Researcher: The target is bacterial ribosomal protein S18-alanine N-acetyltransferase.

Its sequence: MTSIINVTPQNQDVHLDRILTIETLSFTSPWSPNAFAEEVRNPISRLWVLVVNKALMGYICFWMFDTEIQVLNIAVHPKARGRGFAEHLLAKMIESGMSKGIHQVWLEVRLSNLAAQGLYRKLGFEEVGRRPRYYKDTNEDAIVMSLTLSEGIIQRRVAN

The starting nanobody, numbered sequentially rather than by an antibody scheme: QVQLQESGGGLVQAGGSLRLSCAKSGRNFSLLIVGWFRQAPGKEREFVAAINLLRGTTNYADSVKGRFTILRDKGMNTAYLQMNSLEPEDTAVYYCAADPMQRLDADNLIFWGQGTQVTVSS

Predicted complex (target, then binder):
Amino acid sequence: MTSIINVTPQNQDVHLDRILTIETLSFTSPWSPNAFAEEVRNPISRLWVLVVNKALMGYICFWMFDTEIQVLNIAVHPKARGRGFAEHLLAKMIESGMSKGIHQVWLEVRLSNLAAQGLYRKLGFEEVGRRPRYYKDTNEDAIVMSLTLSEGIIQRRVAN
Amino acid sequence: QVQLQESGGGLVQAGGSLRLSCAKSGRNFSLLIVGWFRQAPGKEREFVAAINLLRGTTNYADSVKGRFTILRDKGMNTAYLQMNSLEPEDTAVYYCAADPMQRLDADNLIFWGQGTQVTVSS
Repeated sequence: MTSIINVTPQNQDVHLDRILTIETLSFTSPWSPNAFAEEVRNPISRLWVLVVNKALMGYICFWMFDTEIQVLNIAVHPKARGRGFAEHLLAKMIESGMSKGIHQVWLEVRLSNLAAQGLYRKLGFEEVGRRPRYYKDTNEDAIVMSLTLSEGIIQRRVAN
Repeated sequence: QVQLQESGGGLVQAGGSLRLSCAKSGRNFSLLIVGWFRQAPGKEREFVAAINLLRGTTNYADSVKGRFTILRDKGMNTAYLQMNSLEPEDTAVYYCAADPMQRLDADNLIFWGQGTQVTVSS
């Protein structure tokens, strides 16, 4: 059974320890517990977890405001990678954004993260800029990528 | 692709005022950060002022506090730079820079204009 669960102030204690485990395994400069808690309290922020057979496999944190989404953090447990879970999280975020009139999705990705870049390009993201030496742990550039969401898709769902 | 173009530069006497404008064209999406930077001959480009267009918060370099004001340009989703009490050391090429994401670090803004010359005579 696969589900996406929104993390709220009421349910965060159920999920945060597993989120932090994945975060620490995935990043050299992981977010703190307080950083996640702040996003859970932030009205424009969403923190979603992907649960498969009661196991938390990954999460995505993003802002949704005006007509835009900004992806802040996304990770999948190292042992669960290569099974389409990151793509599933992104696809559900995009679907939700389309239903709410979002026109643009933004993200940043390490220059060296070729797998994530490939996934983003598969989903229709394009490079729009770079931030030199953005990641302080590796002194590595970030690639800024953007996805433009089609007005025609929104119209088909609304008109019917 | 977003394009930025500065205007309003020129020659002004010391003590005078100028207002710089930043025009945005290209893809239609919101900018969250707009900043002004300047580069004098033989010097590194330096931060002047920035505004967060979502929150309205501003930040200024110490050298311009009290003399320069950054103001929202609602029509262009950018910002004006009002420069008062200009001094010869304010002479530089002034650049508008912007970012659709919330970044305040001058080294990390991804959209830049081509610059407009400001010359302050003594």

Modeller: All the structures and binding outcomes here are computed predictions, not measurements.

Researcher: How well does the binder bind after S to A at position 30, R to Q at position 103 and F to L at position 111?

Modeller: Far less well, by prediction, so the starting design remains our reference, the best so far. There, binder R103 in CDR3 forms a salt bridge with target E108 and a hydrogen bond with target Y134. Binder S30 hydrogen-bonds through its backbone to target E68, while binder F111 only grazes target V128. The mutant cannot be placed reliably. Glutamine cannot supply that salt bridge, a plausible cost, but the three mutations are not separated.

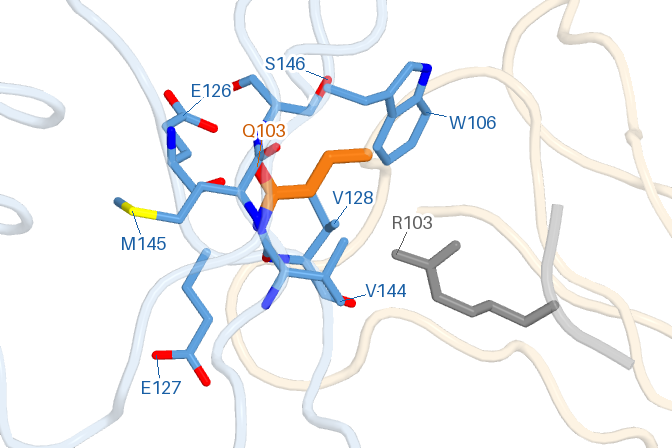
R to Q at position 103, overlaid on the earlier pose, with the old side chain gray, the new one orange and target residues including W106, V128 and V144 blue. Dashes in these pictures mark polar contacts in a single prediction; the discussion ignores those that don't recur across predictions.

Researcher: Would S to T at position 30 with M to S at position 101 help or hurt the interaction?

Modeller: Hurt, and badly, the prediction says. Binder M101 lies against target Q70, W106 and E108 on the strands, and serine is probably too short and polar to fill that space. With no dependable pose for this design, though, the threonine could share the blame.

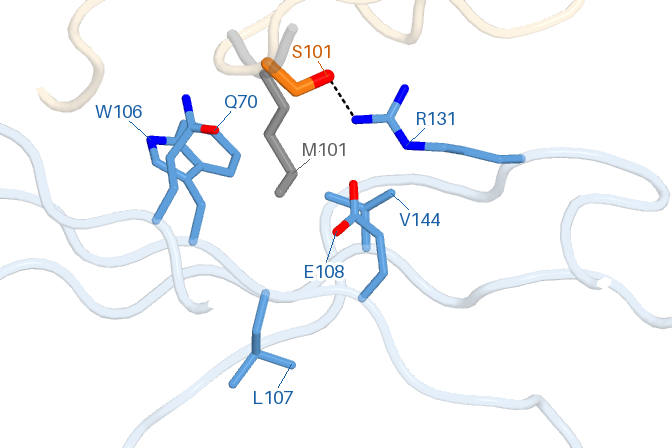
M to S at position 101, with target Q70, W106, L107 and E108.

Researcher: True or false: L to S at position 32 would boost affinity.

Modeller: False; predicted affinity stays about level, and the reference stands. Binder L32 in CDR1 rests against target F65, whereas serine just brushes target Q70. Binder R103 also loses its packing against target Y134. The leucine contact appears dispensable in this setting.

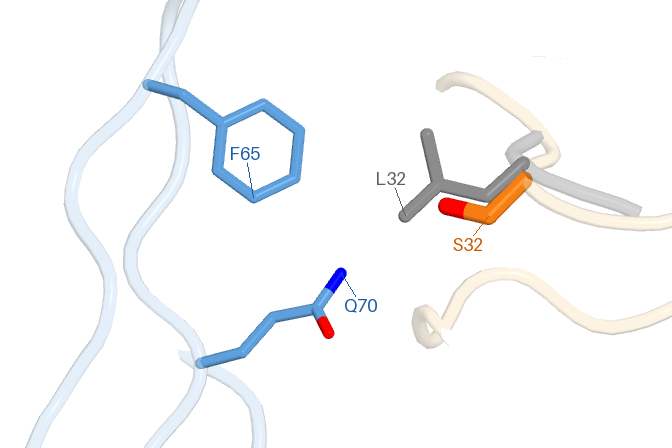
L to S at position 32, with target F65 and Q70.

Researcher: Is L to Y at position 54 with R to K at position 103 bad news for binding?

Modeller: No, it is predicted to be good news, and this design becomes the reference. Binder L54 in CDR2 has no steady partner, but the larger tyrosine reaches target F65 and D66. Lysine keeps arginine's contacts with target E108, R131 and Y134, including the salt bridge, and binder F29 gains contact with target Q104. The added packing is a likely explanation, although neither mutation is tested alone.

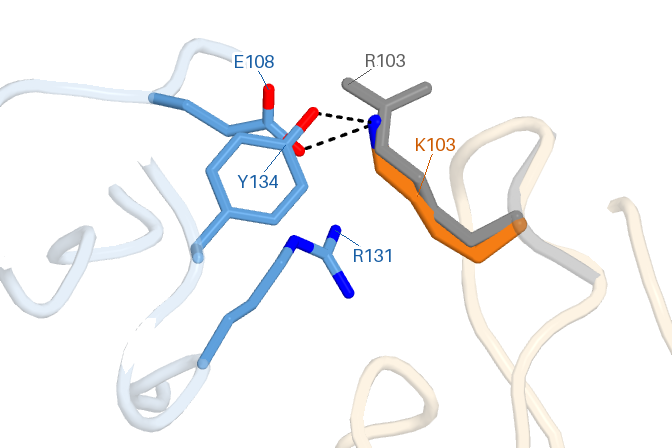
R to K at position 103, with target E108, R131 and Y134.

Researcher: What is the expected effect of P to V at position 100 with L to Q at position 109?

Modeller: They are expected to diminish binding greatly, so neither is kept. Binder P100 sits against target W106 and makes a backbone hydrogen bond to target Q70, while binder L109 merely skims target R131. Proline restricts the backbone and may hold CDR3 in shape for those contacts. That remains an inference, since two residues change and the resulting pose is uncertain.

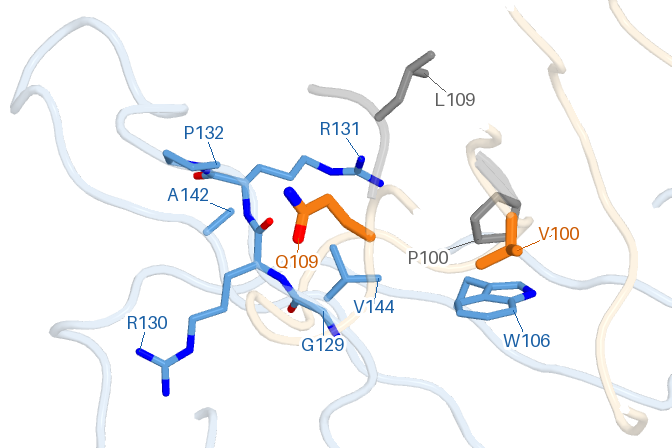
P to V at position 100 and L to Q at position 109, overlaid on the earlier pose, with target W106, R131 and V144.

Researcher: How does binding fare after S to G at position 30, Y to I at position 54 and K to R at position 103?

Modeller: It is predicted to be weaker, and the reference holds. Glycine loses serine's hydrogen bond and packing with target E68. Isoleucine gives up target F65 and scarcely reaches D66. Arginine leaves the target's E108, R131 and Y134 for a faint contact with L72. Arginine makes those lost contacts in the starting design, so its displacement may reflect the accompanying mutations.

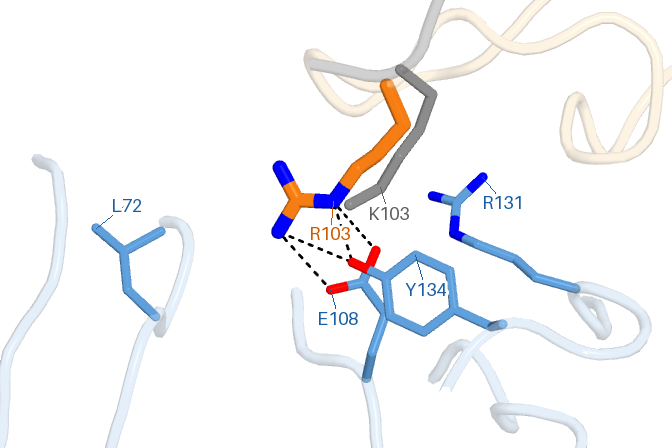
K to R at position 103, with target L72, E108, R131 and Y134.

Researcher: Would R to P at position 55 help or hurt?

Modeller: Hurt, according to the prediction, so arginine stays. Binder R55 only brushes target I44, and proline has no steady partner. Other binder residues actually gain contacts: S30 with target D66, L53 with target F65 and Y54 with target I44. The contacts therefore do not explain the decline, though proline might strain CDR2.

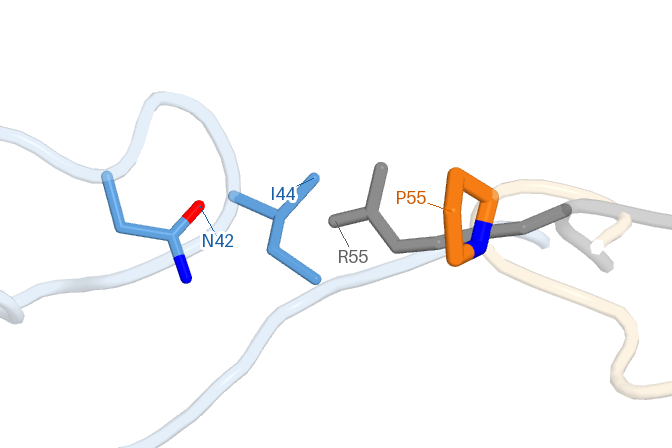
R to P at position 55, with target N42 and I44.

Researcher: True or false: Y to R at position 54 would raise affinity.

Modeller: True, predicted affinity goes up, making this the reference. Tyrosine lies against target F65 and D66. Arginine keeps the F65 contact and forms a salt bridge with D66. Its long stem and positive tip seem to suit an aromatic ring beside an acid, even though binder K103 loses its packing against target Y134.

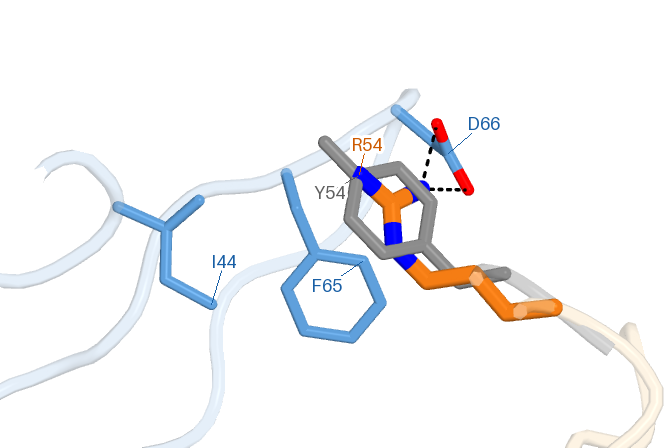
Y to R at position 54, with target I44, F65 and D66.

Researcher: Is it bad news to combine F to V at position 29, L to D at position 32 and M to N at position 101?

Modeller: Yes, very bad news for predicted binding, and all three are dropped. In the reference, binder F29 covers target Q104, W106 and V128, binder L32 meets target F65, and binder M101 spans target Q70, W106 and E108. The mutant has no trustworthy placement. Smaller or more polar side chains probably strip away hydrophobic packing, and aspartate may be unwelcome near target E68, but no single cause is isolated.

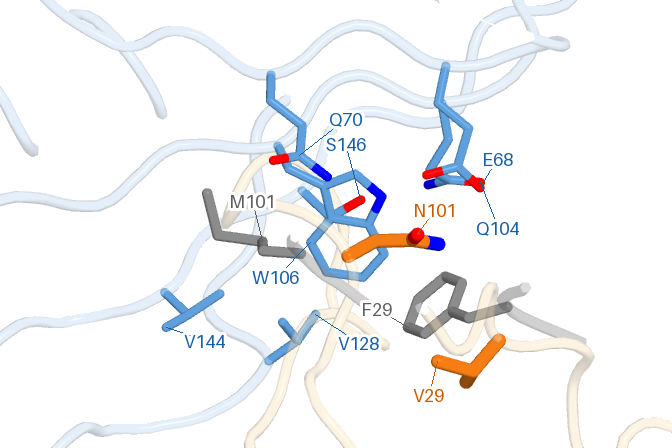
M to N at position 101 and F to V at position 29, overlaid on the earlier pose, with target Q70, Q104, W106 and V128.

Researcher: What effect should I expect from L to F at position 32 with R to Y at position 54?

Modeller: Essentially none on predicted binding, so the reference is unchanged. The pose shifts, and binder F32 meets target W106 where leucine meets F65. Binder Y54 lies against target I44 and F65 without the salt bridge to D66. Binder S30 now hydrogen-bonds to that aspartate, while binder R27 trades a salt bridge with target E126 for packing against H103. Gains and losses appear to cancel.

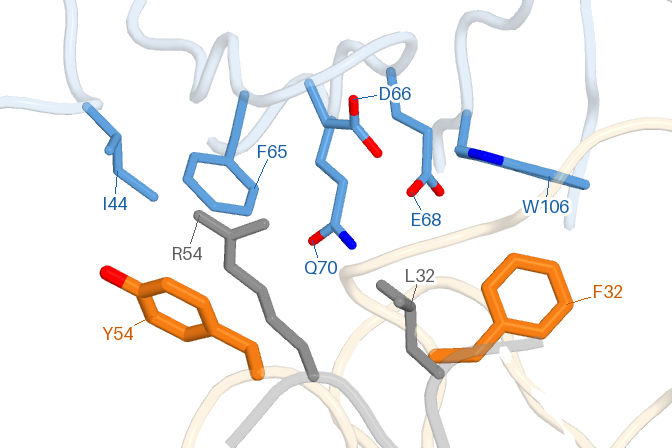
R to Y at position 54 and L to F at position 32, with target I44, F65, D66 and W106.

Researcher: How well does it bind with L to F at position 32, R to Y at position 54 and N to W at position 108?

Modeller: Better, by prediction, and all three enter the reference. Binder F32 contacts target E68 and W106, and binder Y54 again meets target I44 and F65. Tryptophan preserves asparagine's hydrogen bonds with target R131 and the backbone of P132, while its broad ring extends the packing from R131 onto P132 and Y134. The previous design differs only in lacking this tryptophan, so the mutation at 108 earns the credit in this background.

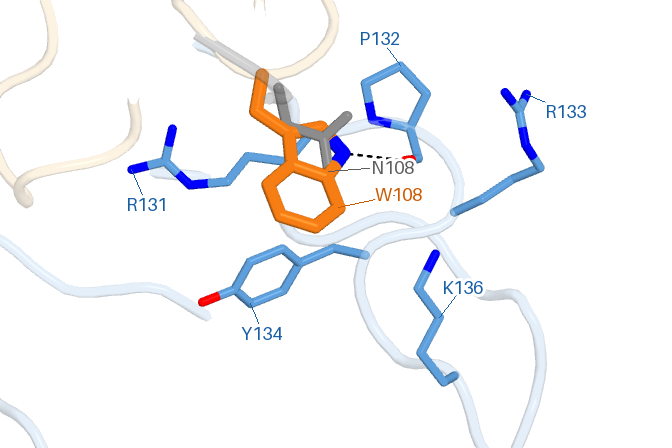
N to W at position 108, with target R131, P132 and Y134.

Researcher: Would F to G at position 32 with F to T at position 111 help or hurt?

Modeller: Hurt severely, in the prediction, so both phenylalanines stay. Each leans on target W106, and binder F32 also contacts target E68. Neither replacement holds a steady contact. Binder Q102 gains packing with target W63 and binder K103 a salt bridge with target E108, but these apparently cannot make up for the missing rings.

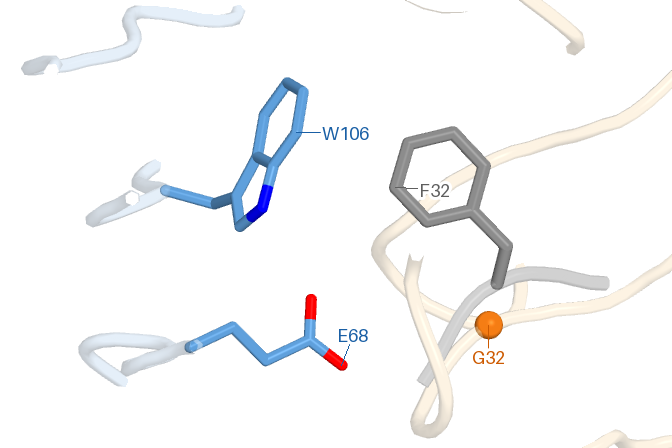
F to G at position 32, with target E68 and W106.

Researcher: True or false: F to Y at position 29 with W to L at position 108 would boost affinity.

Modeller: False; computed affinity goes down, and the reference stands. Leucine retains target R131 and Y134 but loses both the packing and the hydrogen bond with P132. Binder Y29 contacts target Q104, W106 and V128, where phenylalanine contacts E68 and Q104. The pose also shifts, and binder S30 loses its hydrogen bond to target D66. This fits a useful role for tryptophan, although the tyrosine may contribute to the decline.

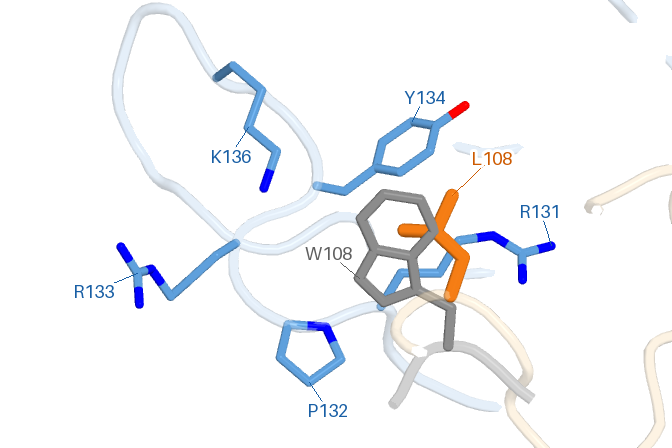
W to L at position 108, with target R131, P132 and Y134.

Researcher: Is F to Y at position 32 bad news for binding?

Modeller: Yes, predicted binding falls sharply, and phenylalanine is retained. Tyrosine leaves target E68 and W106 for F65. Binder S30 loses its packing with target F65 and D66, and binder L31 its backbone hydrogen bond to target E68. The added hydroxyl may not fit where the ring sits, disturbing CDR1. Since serine is tolerated here in the starting design, polarity alone is an unlikely explanation.

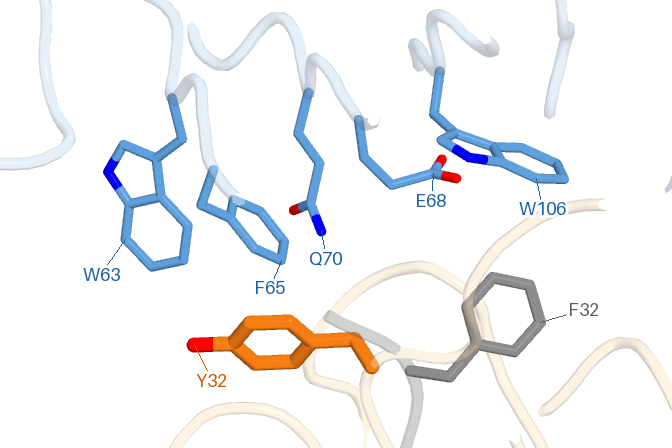
F to Y at position 32, with target F65, E68 and W106.

Researcher: What is the expected effect of D to W at position 107?

Modeller: It is expected to diminish binding, so it is not adopted. Binder D107 only grazes target P132 and R133, and tryptophan finds no lasting partner. Elsewhere, binder L31 loses contact with target W63 while binder K103 gains a salt bridge with target E108. The extra bulk adds no packing, but the contacts do not clearly explain the loss.

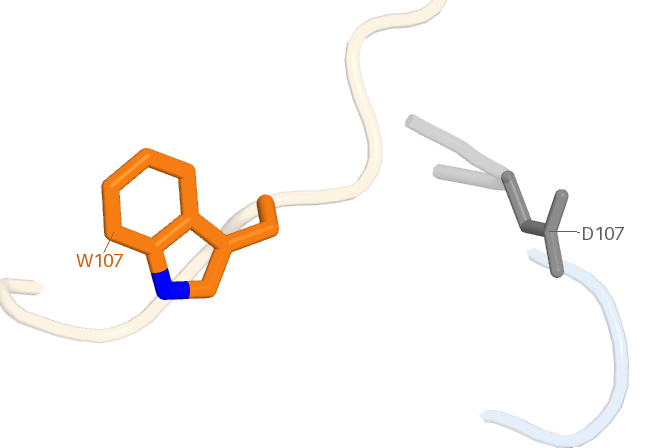
D to W at position 107, with the old binder overlaid on the new pose and no target residue near enough to draw.

Researcher: Which design is best overall?

Modeller: The one that differs from the start by L to F at position 32, L to Y at position 54, R to K at position 103 and N to W at position 108. It is predicted to bind far better than the start, with a confidently modelled interface.

Its sequence: QVQLQESGGGLVQAGGSLRLSCAKSGRNFSLFIVGWFRQAPGKEREFVAAINLYRGTTNYADSVKGRFTILRDKGMNTAYLQMNSLEPEDTAVYYCAADPMQKLDADWLIFWGQGTQVTVSS

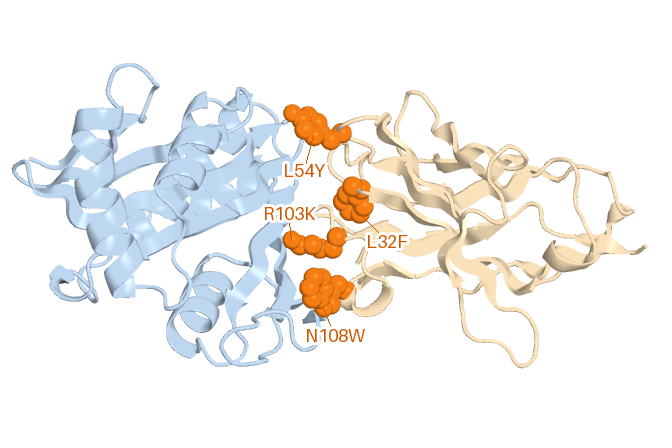
The whole final complex, with the target pale blue, the binder pale orange and the side chains that differ from the start as orange spheres.

Researcher: What does this target want from a binder?

Modeller: The predictions favor hydrophobic side chains around target W106, supplied by binder F32, P100, M101 and F111. At the target's R131 to Y134 stretch, they favor a large ring that also hydrogen-bonds, binder W108. Alongside it, binder D99 pairs with target R131, and the long, basic binder K103 hydrogen-bonds to target Y134.

Near the target's F65, D66 and E68, binder S30 and L31 provide hydrogen bonds and close packing. Binder position 54 suits tyrosine or arginine: arginine does better in the direct comparison and is untested alongside W108.

The predictions argue against shrinking the hydrophobic residues around target W106 or making them polar, though much of that evidence comes from combined mutations. Single mutations to avoid in the binder are tyrosine at 32, proline at 55 and tryptophan at 107. One added contact is no guarantee either: several designs gain a salt bridge to target E108 and are still predicted to bind less well.